The target is a KH domain-containing protein from Spiroplasma, or possibly one domain of it. The binding site spans a face of strands, the nearby loops and an adjoining helical patch.

Target sequence: MYIDELTKLIEPLINKEDSILFYEIRQLPSLEQDIVNLLVMCHQEIFGHVVGKNGQVANSLRKLINLRSAIDYKKVNLTFELL

The starting antibody Fv: VH: EVQLQESGPSLVKPSQTLSLTCSVTGDSFSNTGWSWIRKFPGNKLEYMGYIVYDGDTYYHPSLKSRISITRDTSKNQYYLQLNSVTTEDTATYYCASVLGIVWGAGTTVTVSS VL: DIVLTQSPATLSVTPGDSVSLSCRASQSISDDLHWYQQKSHESPRLLIKYASTLMSGIPSRFSGSGSGTDFTLSINSVETEDFGMYFCQQLKSFPLTFGGGTKLEIK

Binder residues are marked VH or VL, unmarked residues belong to the target, and numbering runs sequentially along each chain. All complexes here are modeled and all binding outcomes predicted from them, with nothing measured. Each variant is compared with the parent, the best design so far.

## Variant 1

What happens with VH Val98→Lys in CDR-H3 and VL Leu96→Trp in CDR-L3?

Prediction: A large loss in binding. In the parent, VH Val98 grazes Leu28 and Glu81, while VL Leu96 rests on Pro29. The variant cannot be placed confidently, so its contacts are unknown. A charge beside Leu28 or a bulky ring against Pro29 could be responsible. The parent stays.

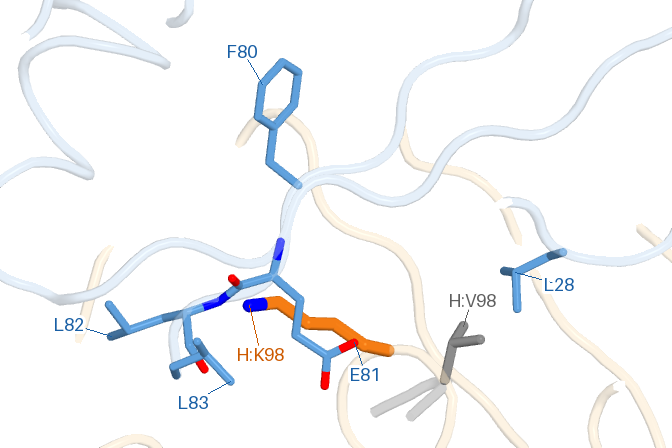
VH Val98→Lys near Leu28 and Glu81, with the variant laid onto the parent's pose, the old side chain gray, the new one orange and target residues blue. Throughout, dashed lines are the polar contacts of just the one model drawn; the text counts only contacts that most of the models share.

## Variant 2

How does VH Gly100→Asp in CDR-H3 affect binding?

Prediction: The variant is less likely to bind, by the model, and is dropped. The glycine only brushes Glu81, and the aspartate finds no stable partner. VH Leu99 loses its packing on Glu81, and VH Ser28 leaves Phe47. Repulsion from Glu81 or reduced loop flexibility may be the cause.

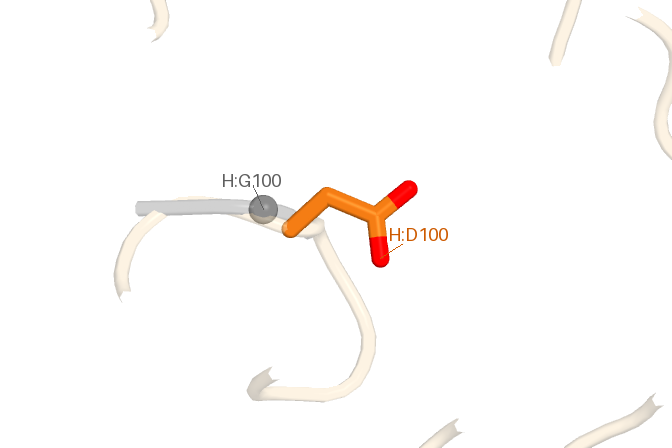
VH Gly100→Asp, with no target residue close enough to draw.

## Variant 3

What follows from VH Tyr53→Val in CDR-H2 and VL Tyr50→Lys in CDR-L2?

Prediction: Predicted affinity falls sharply, and the parent stays. VH Tyr53 hydrogen-bonds to Asn59 and lies against Arg62, while VL Tyr50 covers Arg26 and Met41. No reliable complex emerges for the variant. Losing both rings, and putting a positive charge near Arg26, plausibly explains this, though neither edit is isolated.

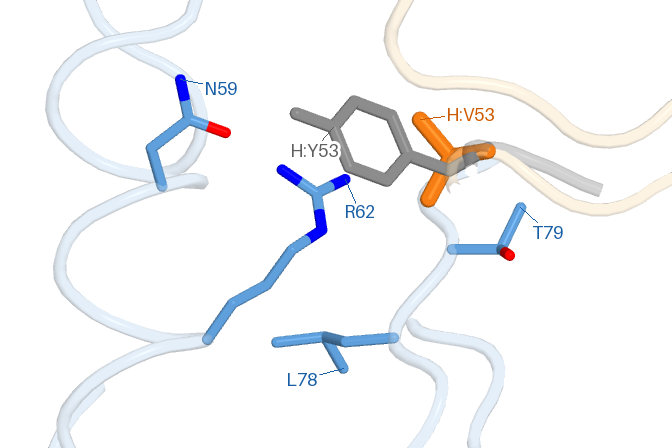
VH Tyr53→Val near Asn59 and Arg62.

## Variant 4

What do VH Thr32→Asn in CDR-H1 and VH Val52→Thr in CDR-H2 do?

Prediction: Modeled binding is essentially unchanged, and neither edit is kept. VH Asn32 touches Thr79 and Glu81 but lacks the threonine's hydrogen bond to the Phe80 backbone. VH position 52 trades a glancing contact with Thr79 for one with Asn77. That hydrogen bond appears dispensable in this pairing.

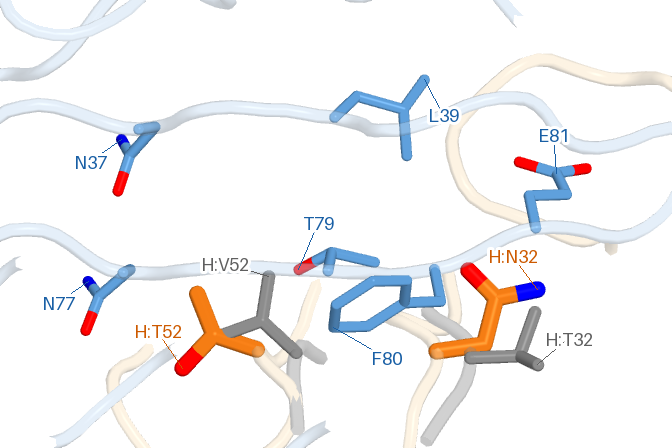
VH Thr32→Asn and VH Val52→Thr near Asn77, Thr79, Phe80 and Glu81.

## Variant 5

How does the design fare with VH Gly33→Tyr in CDR-H1 and VL Asp31→Asn in CDR-L1?

Prediction: The pair is predicted to impair binding and is dropped. Where glycine hardly meets the target, VH Tyr33 contacts Leu28 and Thr79 and hydrogen-bonds to Asn37. However, VL Asn31 reduces a salt bridge with Arg26 to a hydrogen bond. The VH Leu99 backbone also loses its bond to Glu81, and VH Ser28 leaves Phe47. Either the lost charge or crowding by the ring could outweigh the additions.

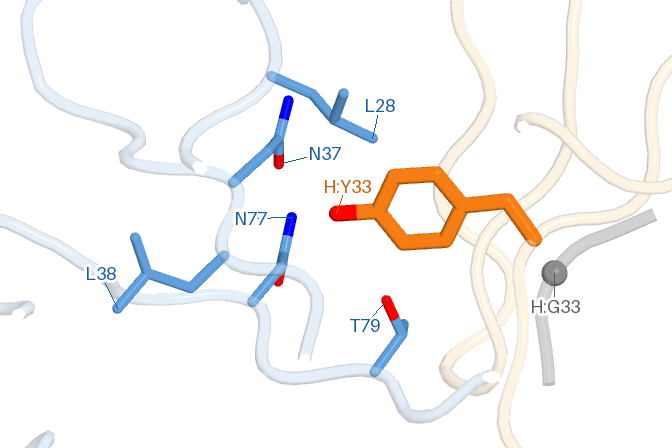
VH Gly33→Tyr near Leu28, Asn37 and Thr79.

## Variant 6

What is the effect of VH Val52→Asn with VL Met55→Trp in CDR-L2?

Prediction: A loss in modeled binding, so the parent stays. Both positions go from marginal to definite contact: VH Asn52 hydrogen-bonds to Thr79, and VL Trp55 leans on Leu83. VH Tyr53 also reaches Asn77 and Leu78, while VL Leu96 slips off Pro29. These changes do not clearly explain the result.

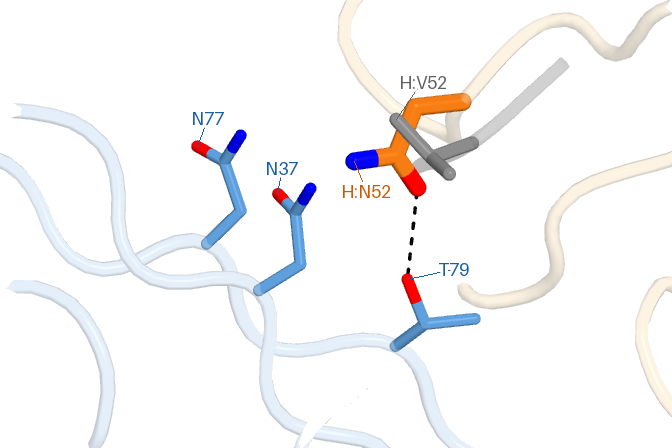
VH Val52→Asn near Asn77 and Thr79.

## Variant 7

What comes of VH Thr32→Ser with VH Leu99→Ile in CDR-H3?

Prediction: Predicted affinity rises, and this variant becomes the parent. VH Ser32 keeps the hydrogen bond to the Phe80 backbone, and VH Ile99 keeps the hydrophobic packing on Leu39 and Met41. Both give up contact with Glu81, as do VH Ser97 and VH Ile101. Isoleucine's branching may suit the nonpolar patch, but the contacts offer no clear explanation, and neither edit can be credited alone.

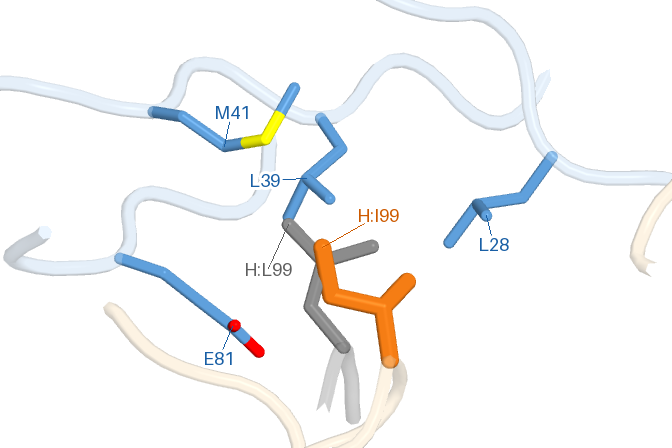
VH Leu99→Ile near Leu39, Met41 and Glu81.

## Variant 8

How do VH Gly33→Ser and VL Tyr50→Trp affect the design?

Prediction: Computed affinity holds level, and neither edit is kept. VH Ser33 adds a hydrogen bond to Thr79, and VH Tyr53 gains one to the Leu78 backbone. VL Trp50 covers Arg26 and Met41 just as tyrosine does, suggesting that either aromatic face can serve.

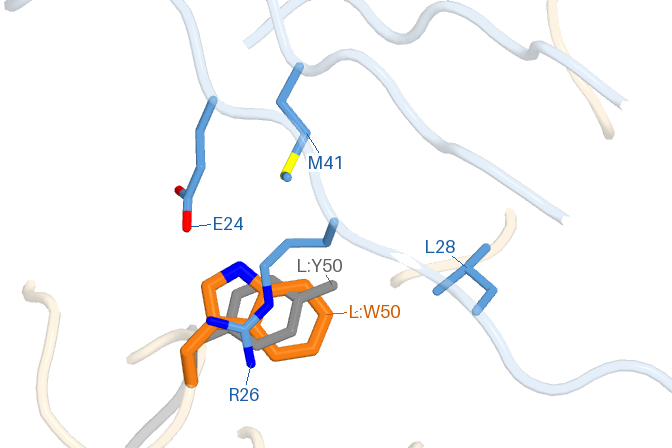
VL Tyr50→Trp near Arg26 and Met41.

## Variant 9

What does VH Gly33→Asn do alone?

Prediction: The variant is about as likely to bind, by the model, so glycine stays. The asparagine turns a faint contact with Thr79 into packing and a hydrogen bond. VH Ser97 and VH Ile99 regain Glu81, but VH Tyr58 loses a bond to Asn77 and VL Phe94 leaves Pro29. These shifts may cancel out.

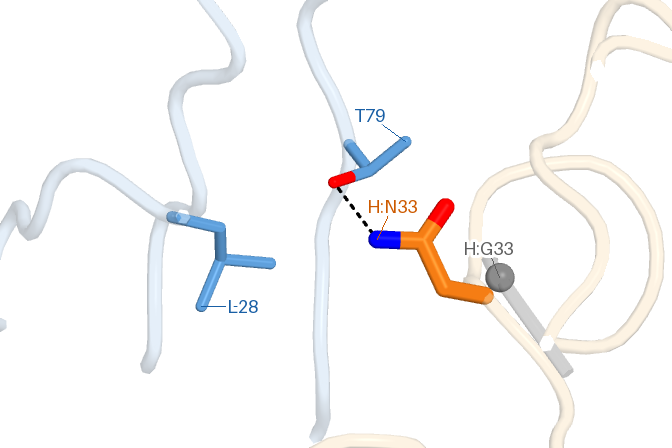
VH Gly33→Asn near Leu28 and Thr79.

## Variant 10

What happens with VH Ile101→Arg in CDR-H3 and VL Ser93→Pro in CDR-L3?

Prediction: A predicted loss in binding, and both edits are dropped. Where isoleucine skims the target's C-terminus, VH Arg101 lies against Leu82 and Leu83 and hydrogen-bonds to the Leu82 backbone. VL position 93 remains marginal to Pro29, and VH Tyr58 loses its bond to Asn77. Proline may strain the loop, or arginine may be costly to bury, but the contacts do not settle it.

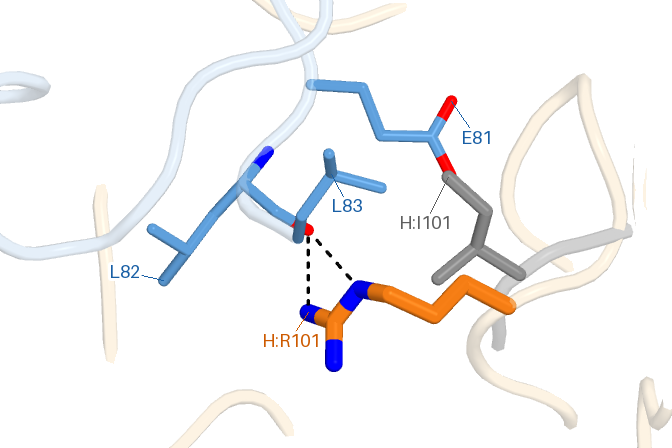
VH Ile101→Arg near Glu81, Leu82 and Leu83.

## Variant 11

What is the effect of VL Phe94→Trp in CDR-L3?

Prediction: This edit is predicted to improve binding and is carried forward. Tryptophan sits on Pro29 and Leu31 as phenylalanine does, and VH Tyr58 picks up contact with Leu31. The broader ring probably covers these nonpolar loop residues more fully.

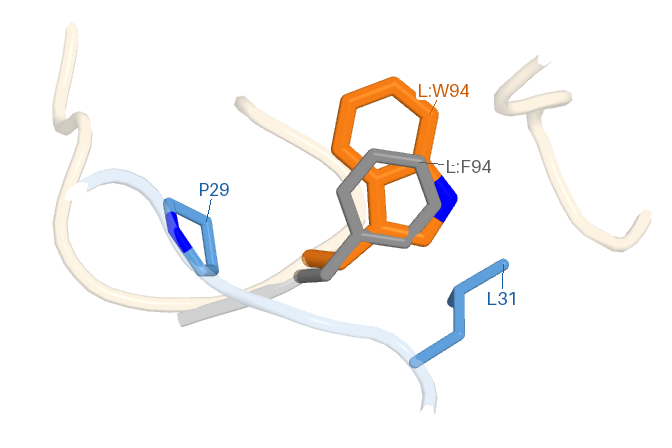
VL Phe94→Trp near Pro29 and Leu31.

## Variant 12

What follows from VH Asp54→Glu and VH Tyr58→Phe, both in CDR-H2?

Prediction: The variant is more likely to bind, by the model, and becomes the parent. VH Asp54, initially salt-bridged to Lys75, only grazes it by this stage. The longer glutamate forms a salt bridge with Arg62, touches Asn77 and hydrogen-bonds to the Leu78 backbone.

VH Phe58 gives up tyrosine's contact with Leu31 and hydrogen bond to Asn37, settling against Ser30, Glu32, Ile35 and Asn37. VH Tyr50 now bonds to Asn37 and meets Leu28, while VH Val52 meets Asn77. Both the added reach and the repacking could contribute.

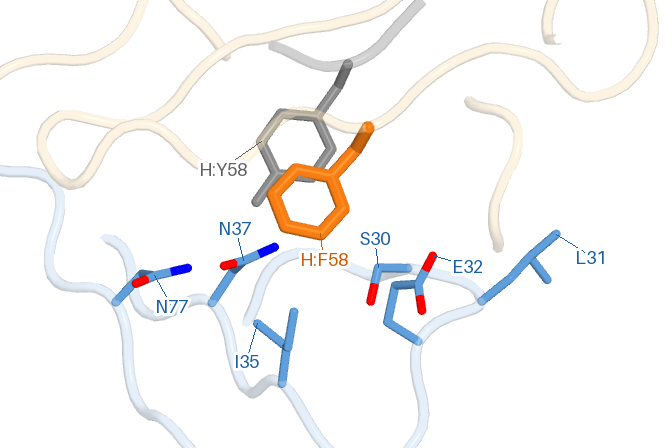
VH Tyr58→Phe near Ser30, Glu32, Ile35 and Asn37.

## Variant 13

How does VL Asp31→Glu affect binding?

Prediction: Predicted affinity stays about the same, so aspartate remains. Either acid forms the salt bridge with Arg26, which suggests that length matters little here. A new hydrogen bond from VH Tyr50 to the Pro29 backbone brings no evident benefit.

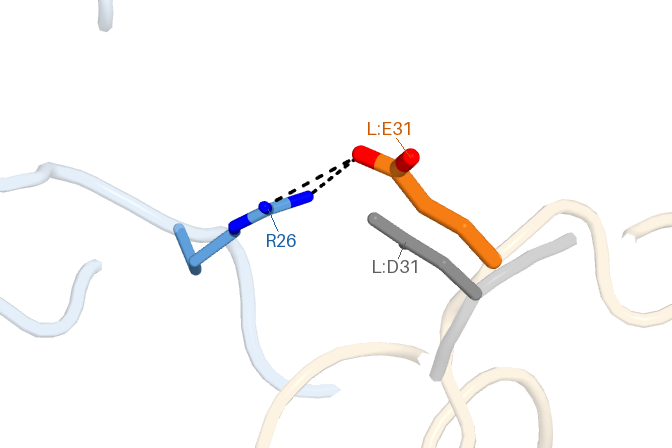
VL Asp31→Glu near Arg26.

## Variant 14

What does the framework edit VL Lys49→Arg do?

Prediction: No appreciable change in modeled binding, and lysine stays. Arginine preserves the salt bridge with Glu24 and the packing on Leu83, though VH Phe58 loses touch with Glu32. Either long, positive side chain seems adequate.

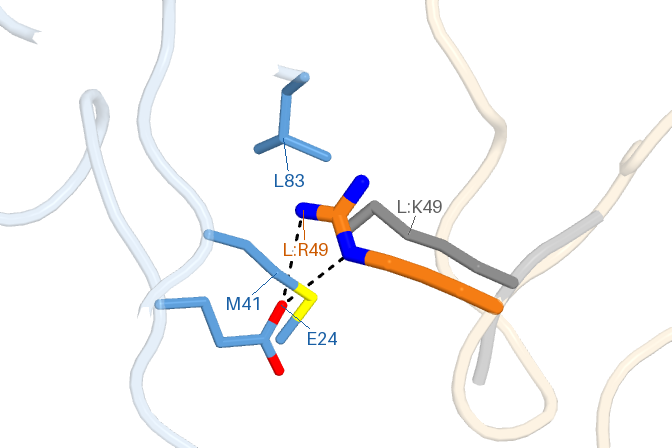
VL Lys49→Arg near Glu24 and Leu83.

## Variant 15

What comes of VH Ile101→Asn?

Prediction: Computed binding is much the same, and the edit is not kept. Isoleucine's packing on Glu81 is exchanged for a hydrogen bond to the Leu82 backbone, apparently an even trade.

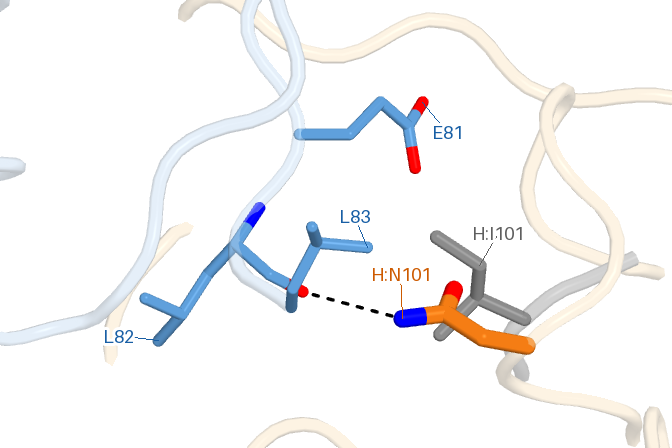
VH Ile101→Asn near Glu81 and Leu82.

## The resulting design

Variant 12 is the best overall, with a confidently modeled interface and a large predicted gain over the start. It carries VH Thr32→Ser, VH Asp54→Glu, VH Tyr58→Phe, VH Leu99→Ile and VL Phe94→Trp.

Final sequences: VH: EVQLQESGPSLVKPSQTLSLTCSVTGDSFSNSGWSWIRKFPGNKLEYMGYIVYEGDTFYHPSLKSRISITRDTSKNQYYLQLNSVTTEDTATYYCASVIGIVWGAGTTVTVSS VL: DIVLTQSPATLSVTPGDSVSLSCRASQSISDDLHWYQQKSHESPRLLIKYASTLMSGIPSRFSGSGSGTDFTLSINSVETEDFGMYFCQQLKSWPLTFGGGTKLEIK

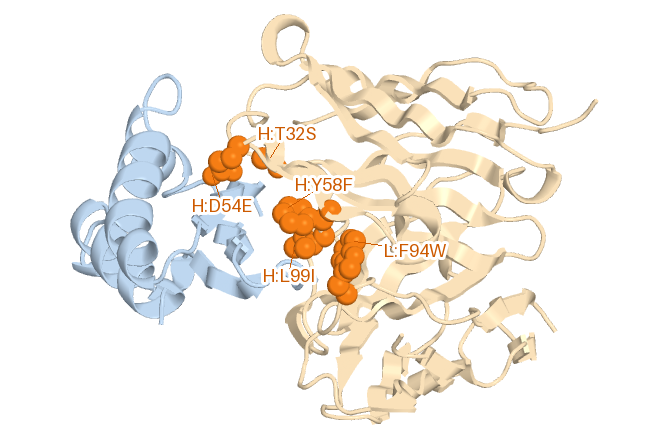
The final complex, with the target pale blue, the binder pale orange and side chains that differ from the start as orange spheres.

## What this target wants

The predictions favor nonpolar cover for the target's loop and strands. Tryptophan at VL 94 over Pro29 and Leu31 is the only edit with a predicted gain on its own. The best design also places VL Leu96 on Pro29, VH Val98 on Leu28, VH Ile99 on Leu39 and Met41, and VH Phe58 by Ile35. Aromatic rings at VH 53 and VL 50 lie against Arg62 and Arg26.

Around this packing, they favor complementary charges: VH Glu54 for Arg62, VH Asp56 for Lys75, acids at VL 31 and VL 32 for Arg26, and lysine or arginine at VL 49 for Glu24. VH Asn31 pairs backbone to backbone with Phe80, and VH Tyr50 hydrogen-bonds to Asn37.

They disfavor aspartate at VH 100. On evidence from paired edits only, they strongly disfavor combining lysine at VH 98 with tryptophan at VL 96, or valine at VH 53 with lysine at VL 50. The pairs that neutralize VL 31, enlarge VL 55 or put proline at VL 93 also lower predicted affinity. Extra hydrogen bonds to Thr79 or Leu82 bring no predicted gain in any variant that adds them.